Building a helical minibinder against an HTH HARE-type domain

A tyrosine sits in the middle of the surface we are looking at today, offering both an aromatic face and a hydroxyl. It belongs to our target, an HTH HARE-type domain-containing protein from Mycoplasmatota. Every structure and every effect on binding that follows is computed, not measured.

Here is the target: MKTMLDLAIEFLSENKDQDYEFDQIFNHVEENLKSSWEANFVSDRNNYEQVRTKKLGELYRLLTVDGSFIRTHEGLWQLNQQKFN

And here is the starting binder, 93 residues long: EEEEEEEEEEEEEEEDEEDDEELAKTILKLLEGDRDDARDRKKEGDLSEKSRKAYISFLRKLRKAFYNDFGEDHPDLVERFERIVKKFEKILK

Here is the predicted structure of the unmutated complex.
């Protein structure tokens, strides 16, 4: 099963010379994981919007902290090519 | 002589509930860092219109998510979020 990290890397890998907005990456991740989030995290205490907010924050943390990603000076995201060598 | 016992515990579910506030605090720290970086870029003339629009779009979506998840239970975190984002938006103007 693909993780959020796997999906973000996949999305950015398809056009390594392009930079993407956070929202484009998150939409890709959400499209692929929505059913899993609904099955595993949505509950009486956490509706889907609350789960989505948590996942949005987790992706932001992942992109910012993980060494696989670079935020460009334009505020967009790309893969850290040196990390994959 | 060493004992190693493997126990299966379902602690991740409890961690999720306690992590909501911690995740929000981490996001706020990261936003402060991004704001400060954007401020530095602007001073250097390195903050393009494309970059400013990208940040504005991101902040709008994050604001909606923050209010939706924390607006009633954590007004202090929402207030901190707004203080950070207001300064960020001034930079992006």
């Amino acid at each position: 099963m693909k993780t959020m990290l796997d999906l973000a890397i996949e999305f950015l890998s398809e056009n390594k010379d392009q930079d993407y907005e956070f929202d484009q990456i998150f939409n890709h991740v959400e499209e692929n994981l929505k059913s899993s989030w609904e099955a595993n995290f949505v509950s009486d205490r956490n509706n889907y919007e609350q789960v989505r907010t948590k996942k949005l924050g987790e992706l932001y943390r992942l992109l910012t902290v993980d060494g696989s990603f670079i935020r460009t000076h334009e505020g967009l995201w790309q893969l850290n090519q040196q990390k994959f060598n | 002589e060493e004992e190693e016992e493997e126990e299966e515990e379902e602690e991740e579910e409890e961690e999720d509930e306690e992590d909501d506030e911690e995740l929000a605090k981490t996001i706020l720290k990261l936003l402060e860092g991004d704001r400060d970086d954007a401020r530095d870029r602007k001073k250097e003339g390195d903050l393009s219109e494309k970059s400013r629009k990208a940040y504005i779009s991101f902040l709008r979506k994050l604001r909606k998510a923050f209010y939706n998840d924390f607006g009633e239970d954590h007004p202090d975190l929402v207030e901190r979020f707004e203080r950070i984002v207001k300064k960020f938006e001034k930079i992006l103007k």

That tyrosine is the target's Y60. The binder meets it with two helices, which also reach the target's K54 and T53 in one direction and its R71, H73 and E74 in the other. Substitutions are always in the binder, and we compare each mutant with the current lead, beginning with this starting design.

1. We begin with E15Y, S51A and D69S. E15 lies in a loop with no lasting target contact. On the second helix, S51 rests against the target's E74, and D69 against its Q50 and T53. With these substitutions, predicted binding appears enhanced, and this mutant becomes the current lead. Y15 makes no stable contact, A51 still meets E74, and S69 hydrogen-bonds to T53. The binder's A54 also reaches the target's G75. A small hydroxyl may suit T53 better than a carboxylate, but we cannot divide the credit.

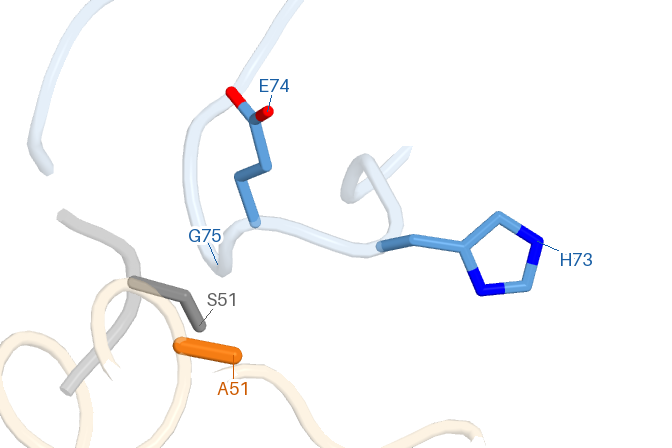
S51A near the target's H73, E74 and G75, with the old side chain gray, the new one orange and target residues blue. In every panel, a dashed line is a polar contact in that particular model; the text counts only contacts that most of the models share.

2. Next come L23Q and D46K. On the first helix, L23 lies against the target's E58 and R61, while the loop residue D46 hydrogen-bonds to its H73. The modelled hold on the target is looser, so we keep the current lead. The pose shifts, Q23 moves against the target's K54, and K46 finds no regular partner. Leucine probably suits the carbon stems of those charged side chains better than glutamine, though the lost hydrogen bond could also matter.

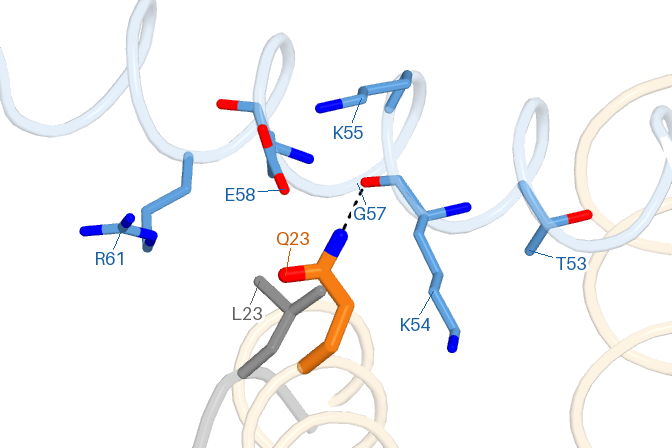
L23Q with the target's T53, K54, K55, G57, E58 and R61.

3. Now Y15E restores the loop glutamate, away from the interface, and A54I enlarges a second-helix residue touching the target's G75. The predicted strength of binding grows, and we carry both forward. I54 covers the target's L76 as well as G75, and the binder's D46 gains a backbone hydrogen bond to the target's H73. Since position 15 engages nothing either way, the added nonpolar packing is the likelier explanation.

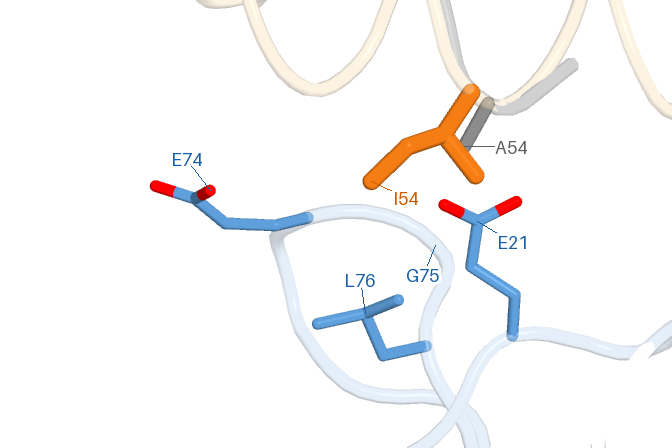
A54I with the target's E21, E74, G75 and L76.

4. Consider D34G, S57A and L62T. D34, on the first helix, hydrogen-bonds to the target's Y60 and forms a salt bridge with its R71. On the second helix, L62 leans on Y60 and S57 has no persistent contact. Binding appears greatly diminished in the prediction, and the current lead stands. No reliable bound arrangement emerges. Glycine removes the carboxylate and tends to destabilize helices, making it a plausible culprit, although threonine also offers less nonpolar surface than leucine.

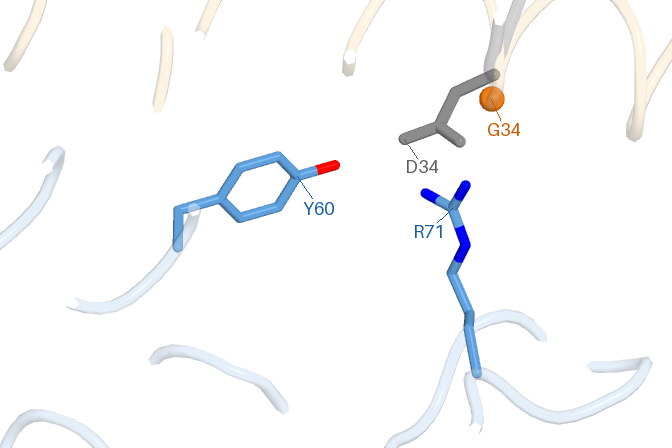
D34G with the target's Y60 and R71.

5. We turn to A65I and N68K on the second helix. Both original residues touch the target's T53, and A65 also touches its L56. The computed hold loosens, so neither is kept. I65 has the same partners, and K68 forms a salt bridge with the target's E49. But the binder's L31 loses its backbone hydrogen bond to the target's Y60, L62 leaves that ring, and S69 loses its bond to T53. Perhaps the added bulk nudges the helices out of place.

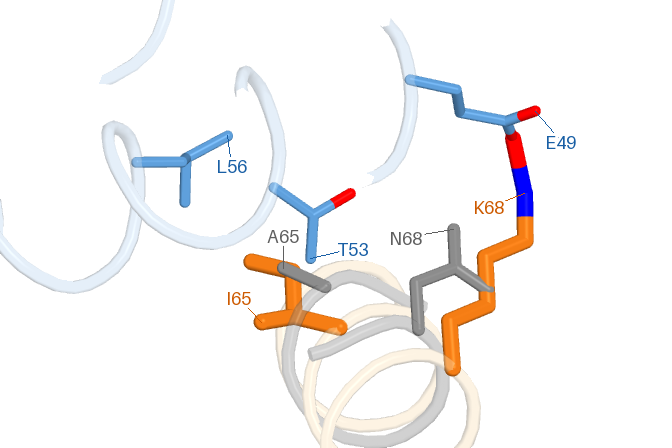
A65I and N68K with the target's E49, T53 and L56.

6. Here we combine L30Q, A65K and N68Y. L30, on the first helix, nestles among the target's Y60, R61, T64 and V65; A65 and N68 again start beside its T53. Predicted binding strength shrinks sharply, and we stay with the current lead. The complex is too uncertain to read contacts from. An amide in leucine's largely nonpolar niche could be costly, as could two large side chains near T53.

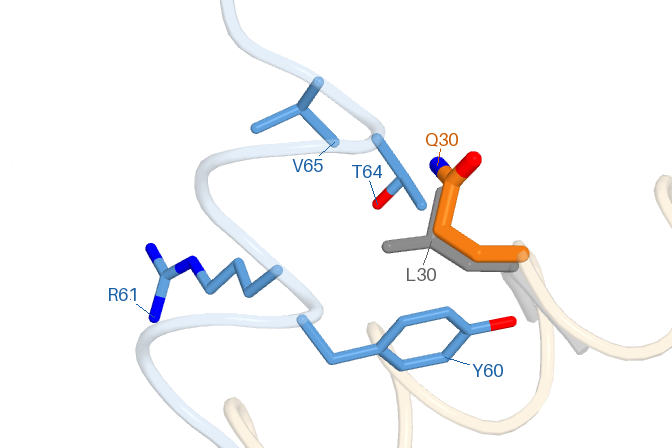
L30Q with the target's Y60, R61, T64 and V65.

7. Take R41S and A51N. R41, on the first helix, lies against the target's H73 and hydrogen-bonds to its side chain and backbone. A51 touches the target's E74. In their presence, modelled binding appears much diminished, and both are dropped. N51 still meets E74, but S41 no longer engages the target, and the binder's D46 loses its hydrogen bonds to H73. A new salt bridge from the binder's D37 to the target's R71 does not compensate. Serine is probably too short to support this loop.

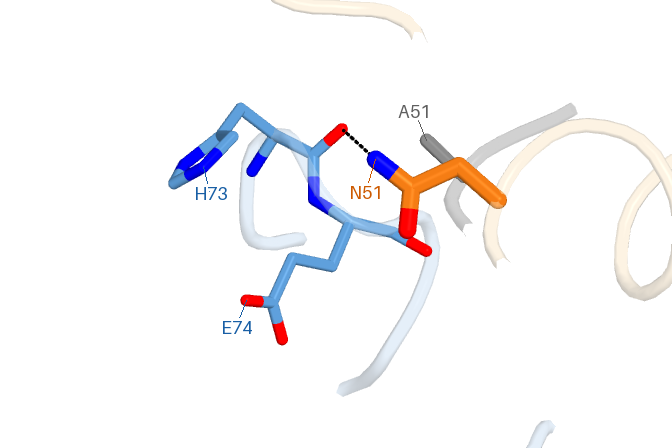
A51N with the target's H73 and E74.

8. Our next mutant carries D20A, I27R and F58I. On the first helix, D20 pairs with the target's K54, and I27 covers its G57 and Y60. From the second, F58 contacts the target's F22 and Y60. The predicted hold is far looser, leaving the current lead in place. The binder has no dependable placement. Losing a salt bridge, crowding a charge against glycine and removing an aromatic ring could each contribute.

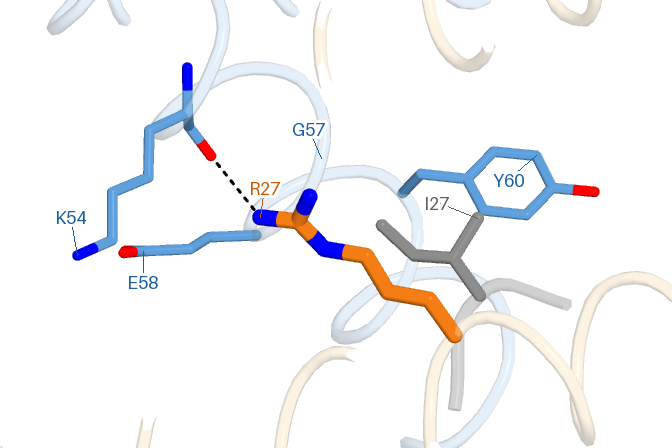
I27R with the target's K54, G57, E58 and Y60.

9. Now we try R41Y and F70Y. R41 has its hydrogen bonds to the target's H73, while F70, on the second helix, has no consistent target contact. The computed strength of binding grows, giving us a new current lead. Y41 rests against H73, and Y70 reaches the target's K54. The binder's D46 lets go of H73, but its Y55 hydrogen-bonds to that residue's backbone, and its D37 pairs with the target's R71. A ring may provide coverage that serine could not, though either tyrosine could drive the gain.

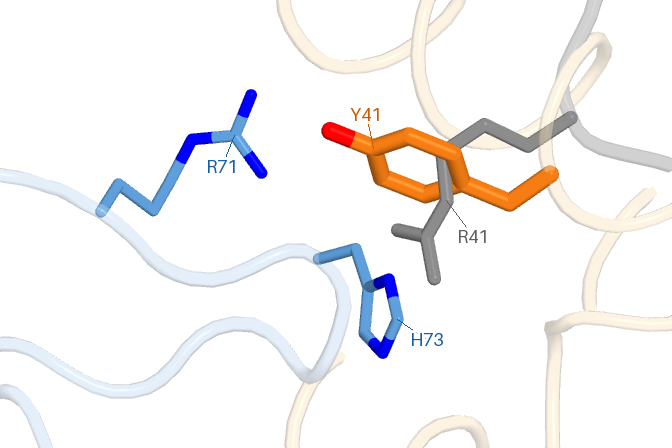
R41Y with the target's R71 and H73.

10. Next are E6L, in the loop away from the target, and I27M, where isoleucine covers the target's G57 and Y60. Predicted binding appears strongly diminished, so we keep neither. L6 finds no partner and M27 touches the same residues, but the binder's L31 loses its backbone bond to Y60. The contacts explain this only partly; flexible methionine may fit less snugly than branched isoleucine.

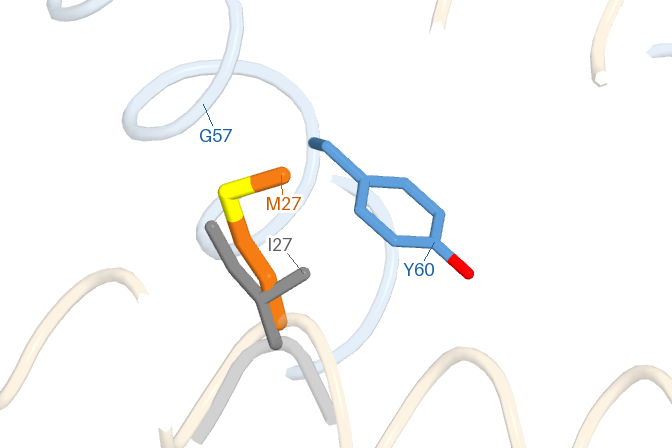
I27M with the target's G57 and Y60.

11. E3D and E10L both alter the acidic N-terminal loop, at positions with no sustained target contact. The modelled hold is neither appreciably tighter nor looser, and the current lead remains. Neither new residue engages the target, which suggests these positions contribute little.

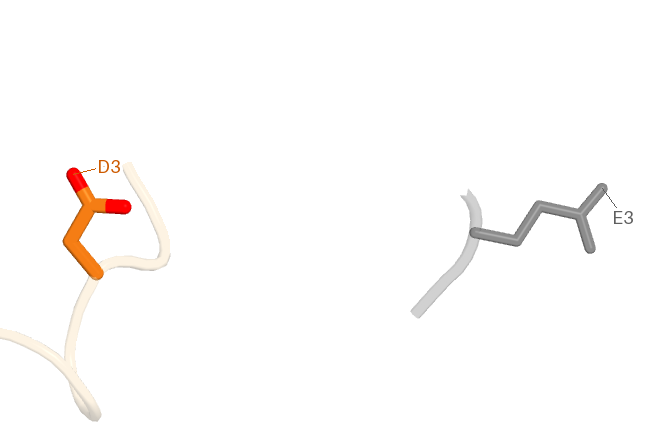
E3D, with the old binder overlaid on the new pose and no target residue near enough to draw.

12. We move to T26L, F58M and K64H. T26, on the first helix, touches the target's R61, and F58 lies against its F22 and Y60. K64, on the second helix, has no regular partner. Predicted binding strength shrinks greatly, and the mutant is set aside. L26 and M58 keep their partners and H64 hydrogen-bonds to the target's E49, while the binder's L31 trades its backbone bond to Y60 for packing. Methionine may be a poor substitute for a ring between two aromatics, but it is not tested alone.

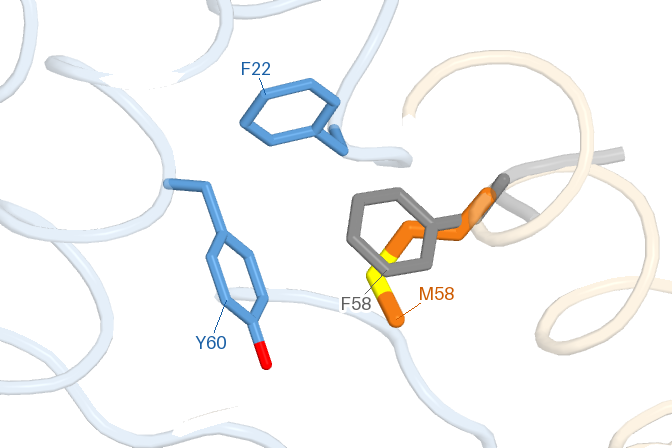
F58M with the target's F22 and Y60.

13. Consider I54L and S69D. I54 now touches the target's E21, G75 and L76, while S69 hydrogen-bonds to its T53 and touches its K54. Binding appears much diminished in the model, and the current lead stays. D69 keeps the T53 bond and adds one to the K54 backbone. L54, however, loses G75, and the binder's Y55 and L31 lose their hydrogen bonds to the target's H73 and Y60, respectively. Isoleucine's branching may matter here, although the restored charge could also disturb the fit.

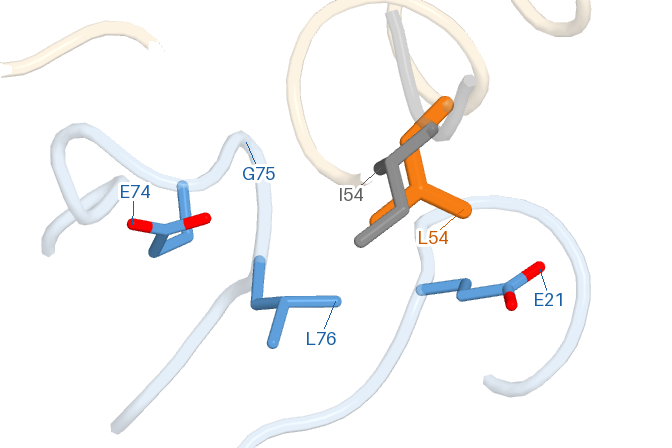
I54L with the target's E21, E74, G75 and L76.

14. Here are T26A, K64N and A65I. T26 meets the target's R61, K64 has no settled contact, and A65 faces the target's T53 and L56. The predicted hold is far looser, so none is carried forward. A26 and I65 keep their partners, N64 grazes T53, and the binder's N68 loses contact with it. These modest changes hardly explain the drop, but isoleucine at 65 again accompanies a loss, suggesting limited room.

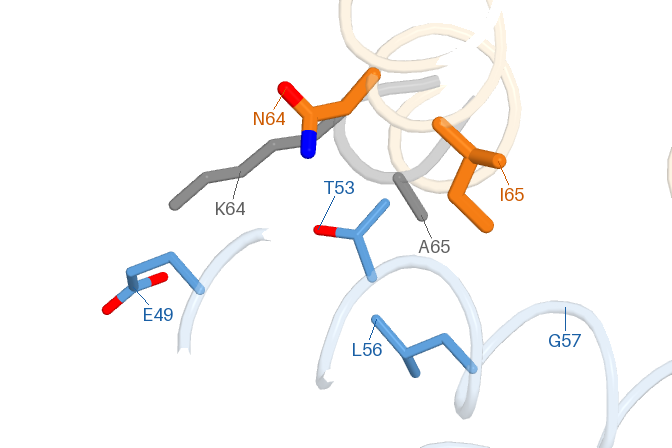
A65I and K64N with the target's E49, T53, L56 and G57.

15. Now take L31M, K61F and L62A. The backbone of L31 hydrogen-bonds to the target's Y60, K61 forms a salt bridge with its D23, and L62 only brushes its L56 and Y60. Computed binding strength shrinks markedly, and we retain the current lead. M31 keeps the bond and adds packing on Y60, and F61 touches the target's F22, D23 and L56. A62 loses contact, and the binder's A65 leaves L56. The extra packing probably cannot repay the lost charge pair and the trimmed leucine.

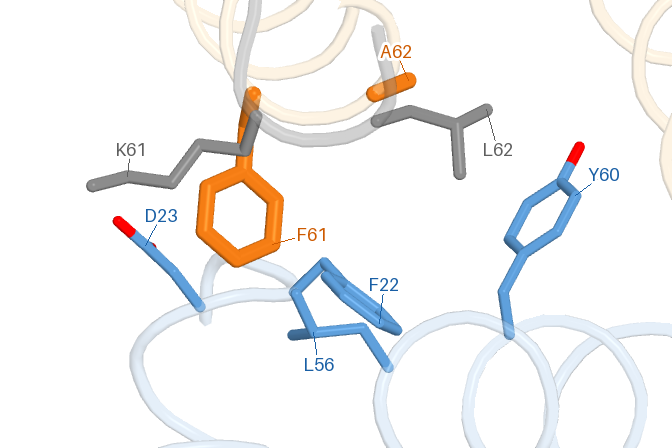
K61F and L62A with the target's F22, D23, L56 and Y60.

16. We pair F58Q with Y70F. F58 contacts the target's F22 and Y60, and Y70 its K54. With these substitutions, predicted binding appears severely diminished, and both are discarded. Q58 leaves the aromatics to hydrogen-bond to the target's G75 backbone, and F70 loses K54. The binder's L30 and L31 both lose their contacts with Y60. Earlier leads tolerated F70, so the missing ring at 58 is the stronger suspect.

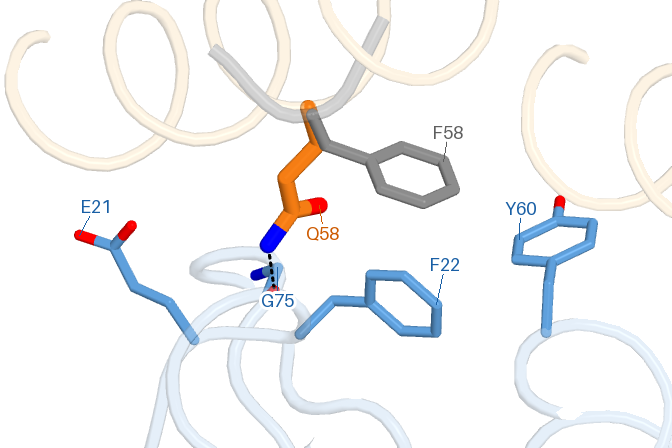
F58Q with the target's E21, F22, Y60 and G75.

17. F58R, L62K and A65S all alter the second helix. F58 lies by the target's F22 and Y60, L62 skims its L56 and Y60, and A65 touches its T53 and L56. The modelled hold is much looser, and the current lead is unchanged. No trustworthy complex is predicted. Two charges and a hydroxyl on this largely nonpolar face would probably be expensive to bury.

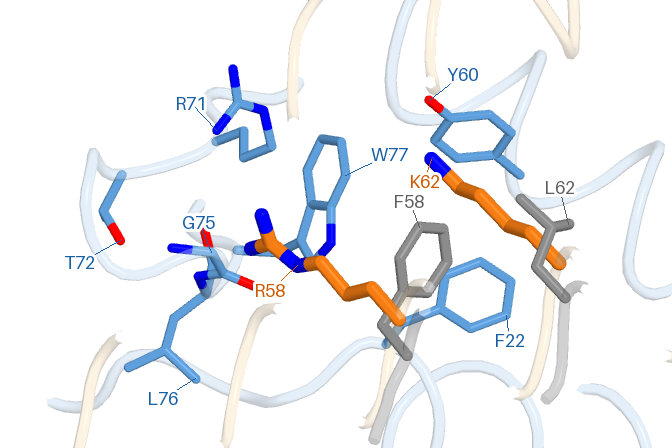
F58R and L62K overlaid on the earlier design's pose, with the target's F22, Y60, R71, T72, G75, L76 and W77.

The best design overall is mutant 9, carrying R41Y, S51A, A54I, D69S and F70Y. It is predicted to bind far better than the start, with a confidently modelled interface.

Its sequence is: EEEEEEEEEEEEEEEDEEDDEELAKTILKLLEGDRDDARDYKKEGDLSEKARKIYISFLRKLRKAFYNSYGEDHPDLVERFERIVKKFEKILK

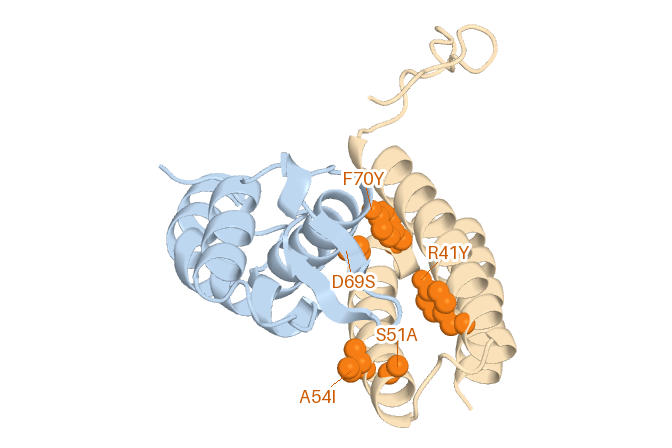
The final complex, with the target pale blue, the binder pale orange and side chains that differ from the start as orange spheres.

So what does this target want? Because substitutions came in groups, our conclusions about single positions are inferences. The predictions favor a nonpolar center, with the binder's I27, L30 and F58 around the target's Y60, F58 also meeting its F22, and the binder's L23 against the target's E58 and R61. Hydrogen bonds from the binder's D34 and L31 backbone complete the setting for Y60.

Around that center, they favor complementary charges: the binder's D20 with the target's K54, its D34 and D37 with the target's R71, and its K61 with the target's D23. At one end, binder tyrosines 41 and 55 cover the target's H73, with a small A51 beside the target's E74 and a branched I54 over its G75 and L76. At the other, the binder's compact A65 and S69 face the target's T53, and its Y70 reaches the target's K54.

The predictions argue against polar or charged residues in the center, methionine at binder positions 27 and 58, a short side chain at 41 and bulk at 65. Above all, they disfavor gaining a contact at the rim while disturbing the fit around the target's Y60.